# Designing a nanobody against a Vibrio sensor histidine kinase

The target is a Vibrio sensor histidine kinase, possibly a single domain of it: HEEIEPINFIQLIQHISSNIADAPDTIRIHGEIRTHFAGKPLAIKRCIQNLVDNALKYGHQADITLSESPESIQIEIEDHGDGVDDLLLEKLCQPYFRASNDKEGSGLGLTISQSIAKAHGGNLLLSHSQFGGLCATLTFPRD

The starting nanobody, numbered sequentially along its chain, is: EVQLVESGGGLVQAGGSLRLSCVASGINVEDDLLAWYRQPPGNERDWVATISEFILLTADSVKGRFTVSRDNAKNTLYLQMNSLEPEDTATYYCWDKDNKIWGQGTLVTVSS

Computed backbone of the complex, before any changes:
Amino acid sequence: HEEIEPINFIQLIQHISSNIADAPDTIRIHGEIRTHFAGKPLAIKRCIQNLVDNALKYGHQADITLSESPESIQIEIEDHGDGVDDLLLEKLCQPYFRASNDKEGSGLGLTISQSIAKAHGGNLLLSHSQFGGLCATLTFPRD
Amino acid sequence: EVQLVESGGGLVQAGGSLRLSCVASGINVEDDLLAWYRQPPGNERDWVATISEFILLTADSVKGRFTVSRDNAKNTLYLQMNSLEPEDTATYYCWDKDNKIWGQGTLVTVSS
């Protein structure tokens, strides 16, 4: 049970980054989003926290890019890992279609982040990072 | 009944390009997890690329050269293959994970 509030994404992401131990060299933040987003603050924080944690756990570094267009707000979280092997890909292909309670099914915690993004009218896309690893792209609508 | 029909294969010189199509019926391509696989002569099927609402990924061996896409209005999945190499020679298959249906395949031969 959480109320909708205006969310400042750059402040939220800076707060998440500050709580990660001794990591100014492991997280780089680029760009800005000046538009506040109407959303549930703890839910949105959990959504982004899961993606940052995955990027650091599997890719050791995260580059977070904030951008906006007239239609949308984007947050891209890129890691510097080795990309996708066949076993990880098999797991990734399963979690999104089950809405599963299966803790093994998500593998990367993406089910939680996907659910939160969809509940806020947004989407989560997993694709290749320009740094060799994976890119998680959150997109939220604008008025 | 779910059906997937691939086309666009053929003989191409190394360094060339081909665009494969997979026309679907009985499903909407926008709703399903769809993938391209390939089977080189005498080998097992290898994953090439996956597209869904939540995933857009390609295998490391073709990253930067192959692009998967879809046209929801034509109910068609595409594989754009650039900078083709002889090692890309294979029968290419479209796969629908949700219905567990394979297409019949289209042969791509890349000559040196």
């Amino acid at each position: 049970h959480e109320e909708i509030e205006p969310i400042n994404f750059i402040q939220l992401i800076q707060h998440i980054s500050s709580n990660i131990a001794d990591a100014p060299d492991t997280i780089r933040i680029h760009g800005e989003i000046r538009t506040h987003f109407a959303g549930k603050p703890l839910a949105i924080k959990r959504c982004i926290q899961n993606l940052v944690d995955n990027a650091l756990k599997y890719g050791h570094q995260a580059d977070i890019t904030l951008s906006e267009s007239p239609e949308s707000i984007q947050i891209e979280i890129e890691d510097h890992g080795d990309g996708v092997d066949d076993l990880l890909l098999e797991k990734l292909c399963q979690p999104y279609f089950r809405a599963s309670n299966d803790k093994e099914g998500s593998g990367l915690g993406l089910t939680i982040s996907q659910s939160i993004a969809k509940a806020h009218g947004g989407n989560l896309l997993l694709s290749h990072s320009q740094f060799g690893g994976l890119c998680a792209t959150l997109t939220f609508p604008r008025d | 009944e779910v059906q997937l029909v691939e086309s666009g294969g053929g003989l191409v010189q190394a360094g060339g390009s081909l665009r494969l199509s997979c026309v679907a019926s009985g499903i909407n391509v926008e709703d399903d997890l769809l993938a391209w696989y390939r089977q080189p002569p005498g080998n097992e099927r290898d994953w090439v690329a996956t597209i869904s609402e939540f995933i857009l990924l390609t295998a490391d061996s073709v990253k930067g050269r192959f692009t998967v896409s879809r046209d929801n209005a034509k109910n068609t999945l595409y594989l754009q293959m650039n900078s083709l190499e002889p090692e890309d020679t294979a029968t290419y298959y479209c796969w629908d994970k949700d219905n567990k249906i394979w297409g019949q395949g289209t042969l791509v031969t890349v000559s040196s």

All structures and binding outcomes here come from computational prediction, not from measurement.

## CDR2 and its neighbours

The first variant, I55R+L57Y, changes two binder residues: I55 rests against target L92, and L57 against target V84, L126, S127 and H128. It is expected to fall far short of the reference, the best design so far, which is currently the starting nanobody. No reliable binding pose emerges. Charge or bulk may disrupt the nonpolar contacts, but the pair does not separate these effects.

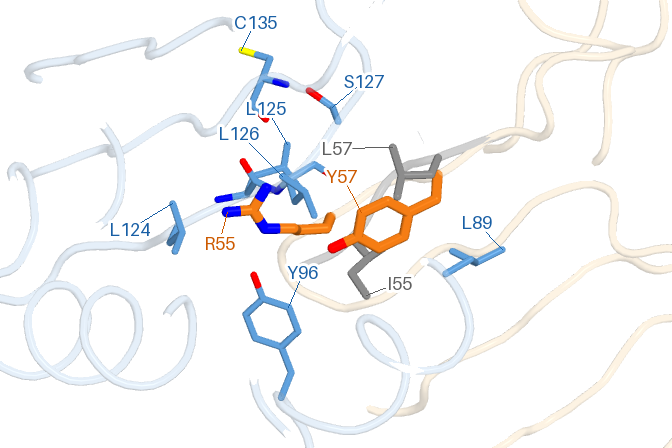
I55R+L57Y is overlaid on the earlier pose near target L89 and L126, with old side chains gray, new ones orange and target residues blue. Here and below, any dashes link polar atoms that lie close in one sampled model; the text counts only contacts that most of the models share.

F54I replaces a ring that touches target Q114 and N123. Carrying it, the binder is predicted to bind much like the reference. I54 meets target L110, Q114 and L124 and keeps the backbone hydrogen bond to target L126. Binder W47 gains target V84, while binder E53 trades a hydrogen bond with target N123 for one with Q114. These changes may roughly cancel.

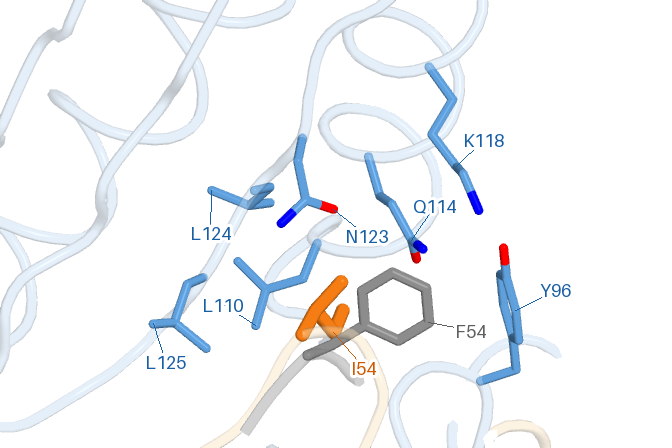
F54I is shown with target L110, Q114 and L124.

F54S puts a small polar group in place of the same ring. Relative to the reference, modelled binding is about the same. S54 hydrogen-bonds to target Q114 and retains the backbone bond, suggesting that the ring is dispensable here.

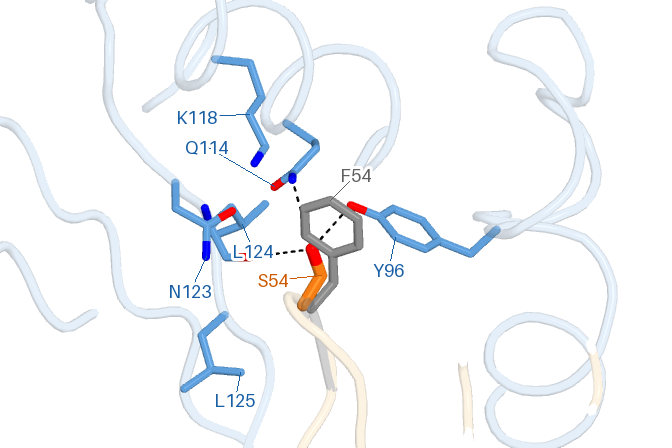
F54S is shown with target Q114 and N123.

L56A shortens a residue whose backbone hydrogen-bonds to that of target L126. The edit renders the binder weaker in the prediction, with no dependable pose. Alanine can make the same backbone bond, so the contacts do not explain the loss.

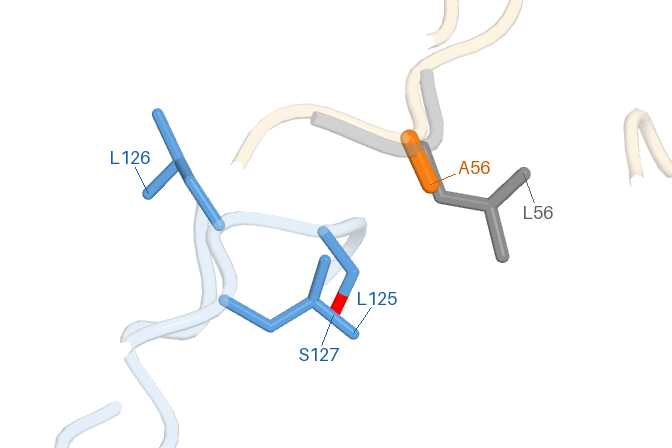
L56A appears beside target L125, L126 and S127.

L57V trims the leucine lying against target V84, L126, S127 and H128. Modelling suggests much poorer binding. The pose becomes uncertain, perhaps because the shorter valine cannot span this patch.

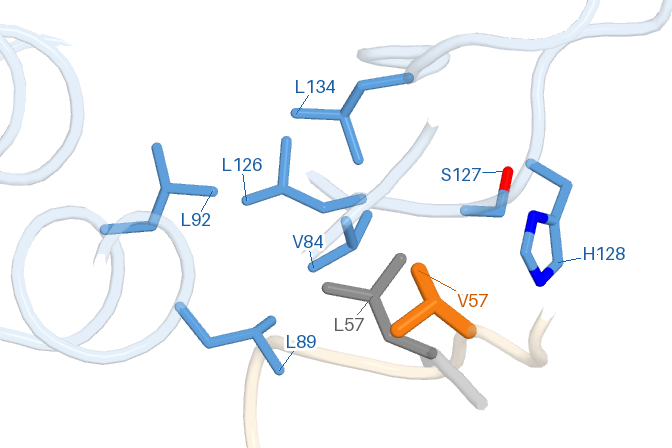
L57V appears among target V84, L126 and H128.

S52D adds a negative charge at a binder position with no consistent target contact. Given this edit, the variant is expected to bind far less well than the reference. It has no reliable pose, and no lost contact accounts for that. Aspartate might disturb the shape of CDR2.

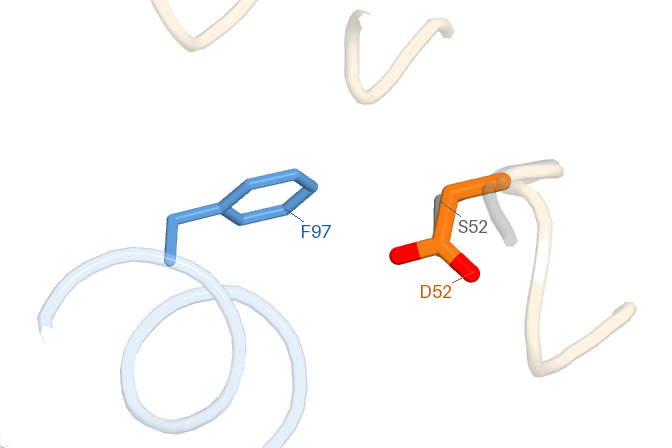
S52D is overlaid on the earlier pose near target F97.

L33Y+L57T alters the CDR1 leucine touching target C93 and the CDR2 leucine touching target V84 and L126 through H128. Carrying both, the binder is predicted to bind far worse than the reference and cannot be placed with confidence. Threonine may be too short, as valine seems to be, although the tyrosine could also contribute.

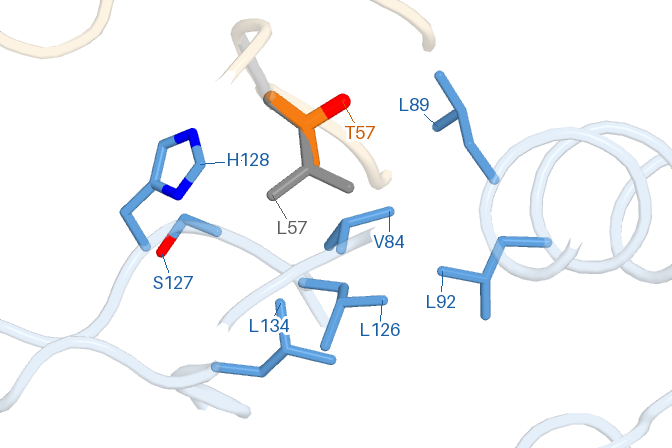
L57T is overlaid on the earlier pose near target V84, L126 and H128.

## Around target H128, C93 and Q114

T58V swaps a hydroxyl for a methyl in a residue that hydrogen-bonds to target H128, including through the backbone. Relative to the reference, it is predicted to bind better. V58 keeps the backbone bond and lies against the histidine, so nonpolar packing may suit this ring better than the other hydrogen bond does. T58V is carried forward.

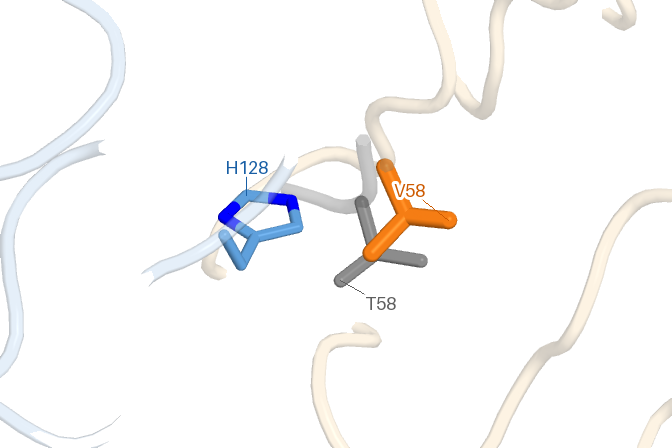
T58V is shown beside target H128.

T50I enlarges a residue that only grazes target C93 in the new reference. The edit renders predicted binding much weaker, leaving no trustworthy pose. Isoleucine branches next to the backbone and may put its added bulk where there is little room.

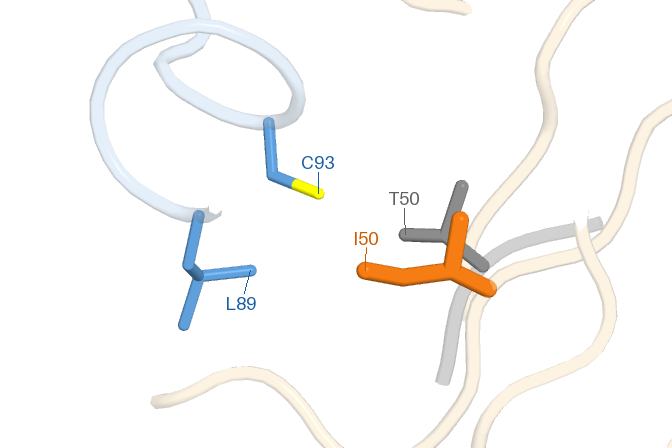
T50I appears with target L89 and C93.

F54L exchanges the ring resting on target Q114 for an aliphatic chain. Modelling suggests essentially unchanged binding, and the reference keeps F54. L54 touches target Q114 and L124 and preserves the backbone bond to target L126, which may matter more than the side chain in this background.

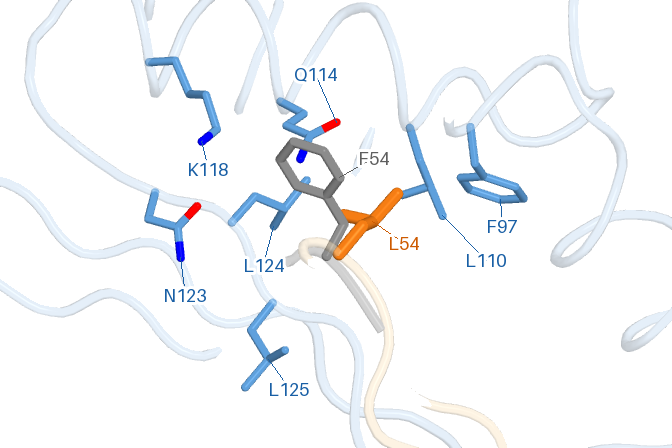
F54L is shown with target Q114 and L124.

L56F+K100I changes binder L56, a backbone partner of target L126, and binder K100, a CDR3 residue without lasting target contact. Given these edits, the variant is expected to fall far below the reference in binding. No convincing pose forms. The contacts offer no explanation, and neither edit can be singled out.

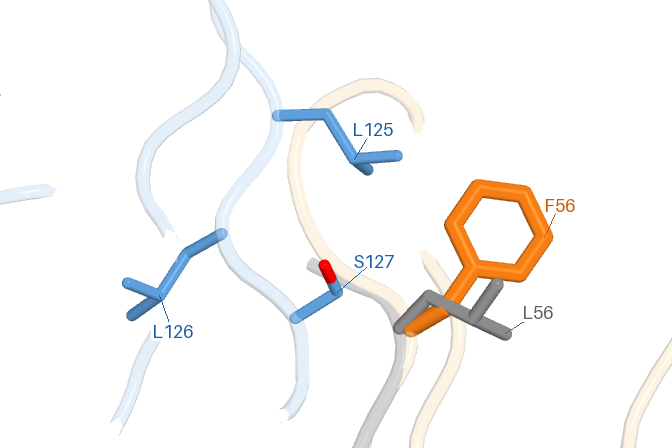
L56F is overlaid on the earlier pose beside target L125, L126 and S127.

F54M+K100D replaces the ring on target Q114 and reverses the charge of that same CDR3 lysine. Carrying both, the binder is computed to bind better than the reference. M54 reaches target L110, Q114 and L124 with its backbone bond intact, while D100 makes no steady contact. Flexible methionine may fit well between the target's helix and strand, though an indirect effect of the charge is possible. Both edits join T58V in the reference.

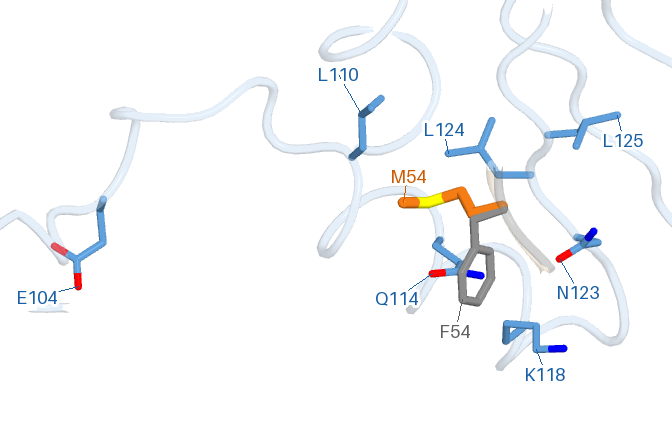
F54M appears among target L110, Q114 and L124.

T50L returns to the threonine that just brushes target C93. Relative to the reference, predicted binding improves. L50 packs against target L92 and C93, and binder L33 regains contact with that cysteine. Leucine branches farther from the backbone than isoleucine, which may let it reach this nonpolar surface without crowding. T50L is kept in the reference.

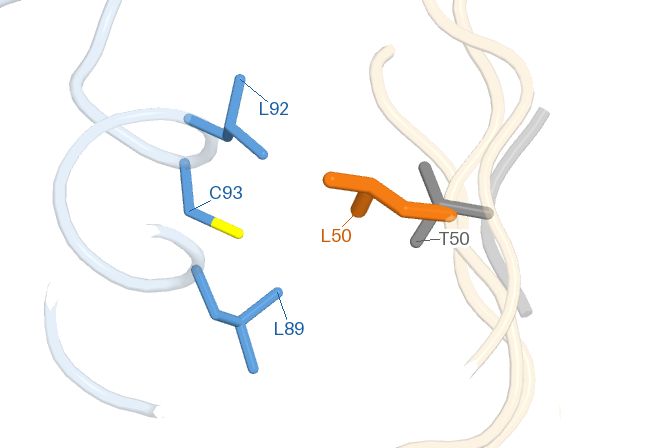
T50L is shown with target L89, L92 and C93.

## CDR2 and CDR3 against the target's helices and strands

M54K+K97L changes the methionine on target L110, Q114 and L124 and the CDR3 lysine on target C93. Together they render the binder far weaker in the prediction, with no settled pose. Placing a charge beside leucines may be costly, as may removing the native lysine.

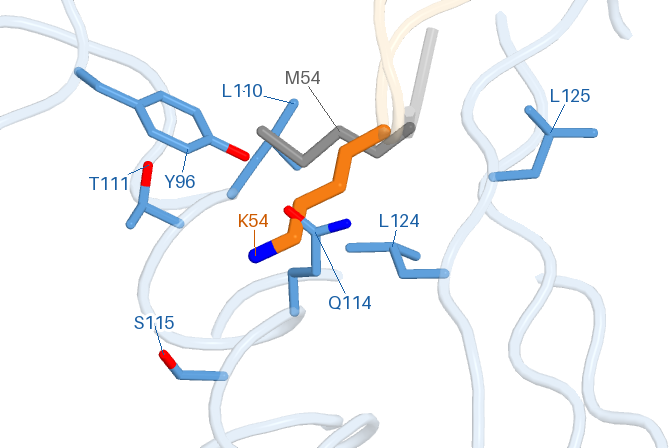
M54K is overlaid on the earlier pose near target L110, Q114 and L124.

L57Y, now alone, replaces a leucine that contacts target V84, L126, S127, H128 and L134. Modelling suggests much poorer binding and yields no secure pose. Since both smaller and larger residues fare badly, this site probably requires something close to leucine's shape.

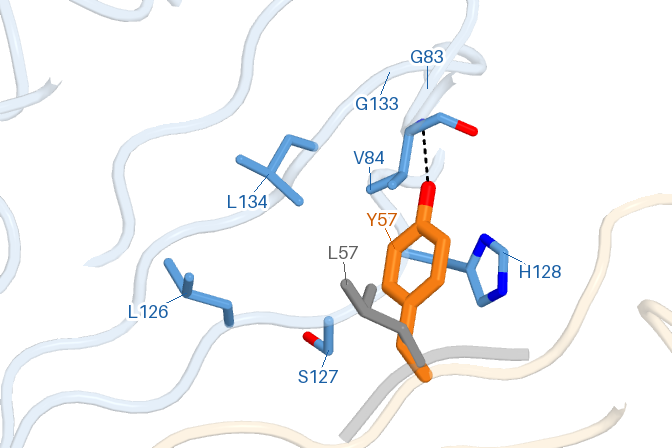
L57Y appears among target V84, L126, H128 and L134.

K97I puts a branched, uncharged side chain in place of the lysine against target C93. Given this edit, the variant is expected to trail the reference by a wide margin. Its pose is uncertain. Lysine's reach or charge may matter, although its contact with cysteine does not reveal which.

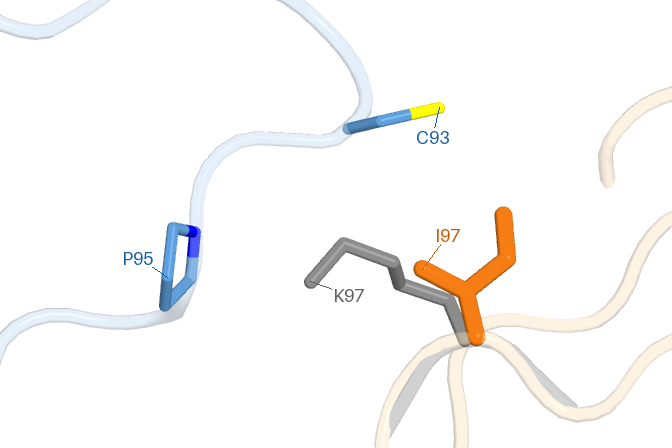
K97I is overlaid on the earlier pose near target C93 and P95.

M54W introduces a large aromatic group where methionine meets target L110, Q114 and L124. Carrying it, the binder is predicted to bind far worse than the reference. W54 keeps those partners and the backbone bond, but the pose shifts, suggesting that making room for the ring compromises the overall fit.

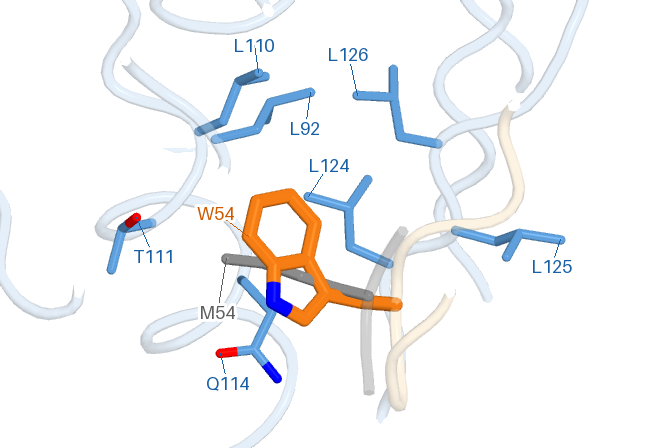
M54W is shown with target L110, Q114 and L124.

M54F restores the original phenylalanine in place of that same methionine. Relative to the reference, computed binding is far worse, and no reliable pose remains. This isolates the value of M54 in the present design. Earlier designs accommodate F54, so the accumulated edits may leave less freedom to fit a rigid ring.

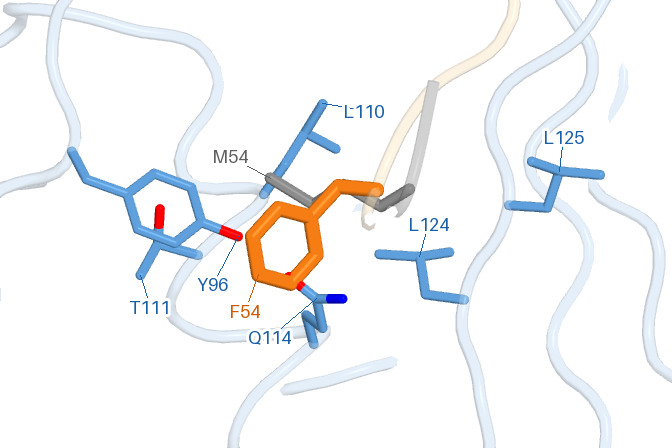
M54F is overlaid on the earlier pose near target L110, Q114 and L124.

## The whole interface

The best design carries T50L+F54M+T58V+K100D. It is predicted to bind far better than the starting nanobody, with moderate confidence in the modelled interface.

Its sequence is: EVQLVESGGGLVQAGGSLRLSCVASGINVEDDLLAWYRQPPGNERDWVALISEMILLVADSVKGRFTVSRDNAKNTLYLQMNSLEPEDTATYYCWDKDNDIWGQGTLVTVSS

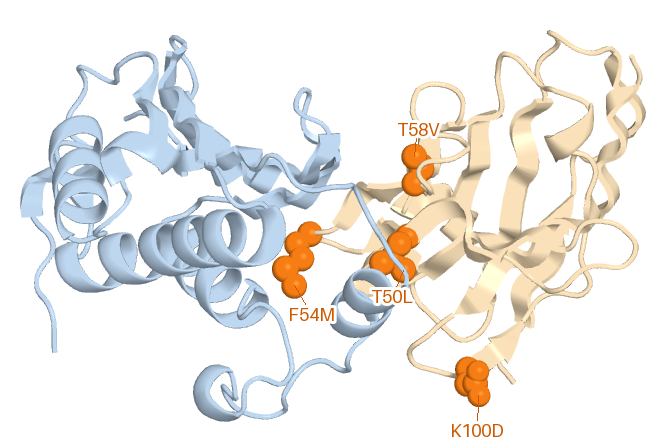
The final complex shows the target in pale blue and the binder in pale orange, with side chains that differ from the start as orange spheres.

The predictions favor an interface carried by CDR2, with backbone hydrogen bonds from binder positions 54 and 56 to target L126 and from position 58 to target H128. Around these, they prefer nonpolar side chains of particular shapes: leucine at 50 against target L92 and C93, flexible methionine at 54 against target L110, Q114 and L124, leucine at 57 against the patch around target V84 and L126, and valine at 58 against target H128.

They also favor keeping binder S52, L56 and K97, for less clear reasons. Binder L33, W47, I55 and K63 add packing, and binder E53 forms a salt bridge with target K118, but none of these is tested alone.

Greater hydrophobicity is not enough to improve predicted binding. The binder changes to avoid are isoleucine at 50 or 97, aspartate at 52, alanine at 56, a shorter or bulkier residue at 57 and, once the other edits are in place, an aromatic ring at 54.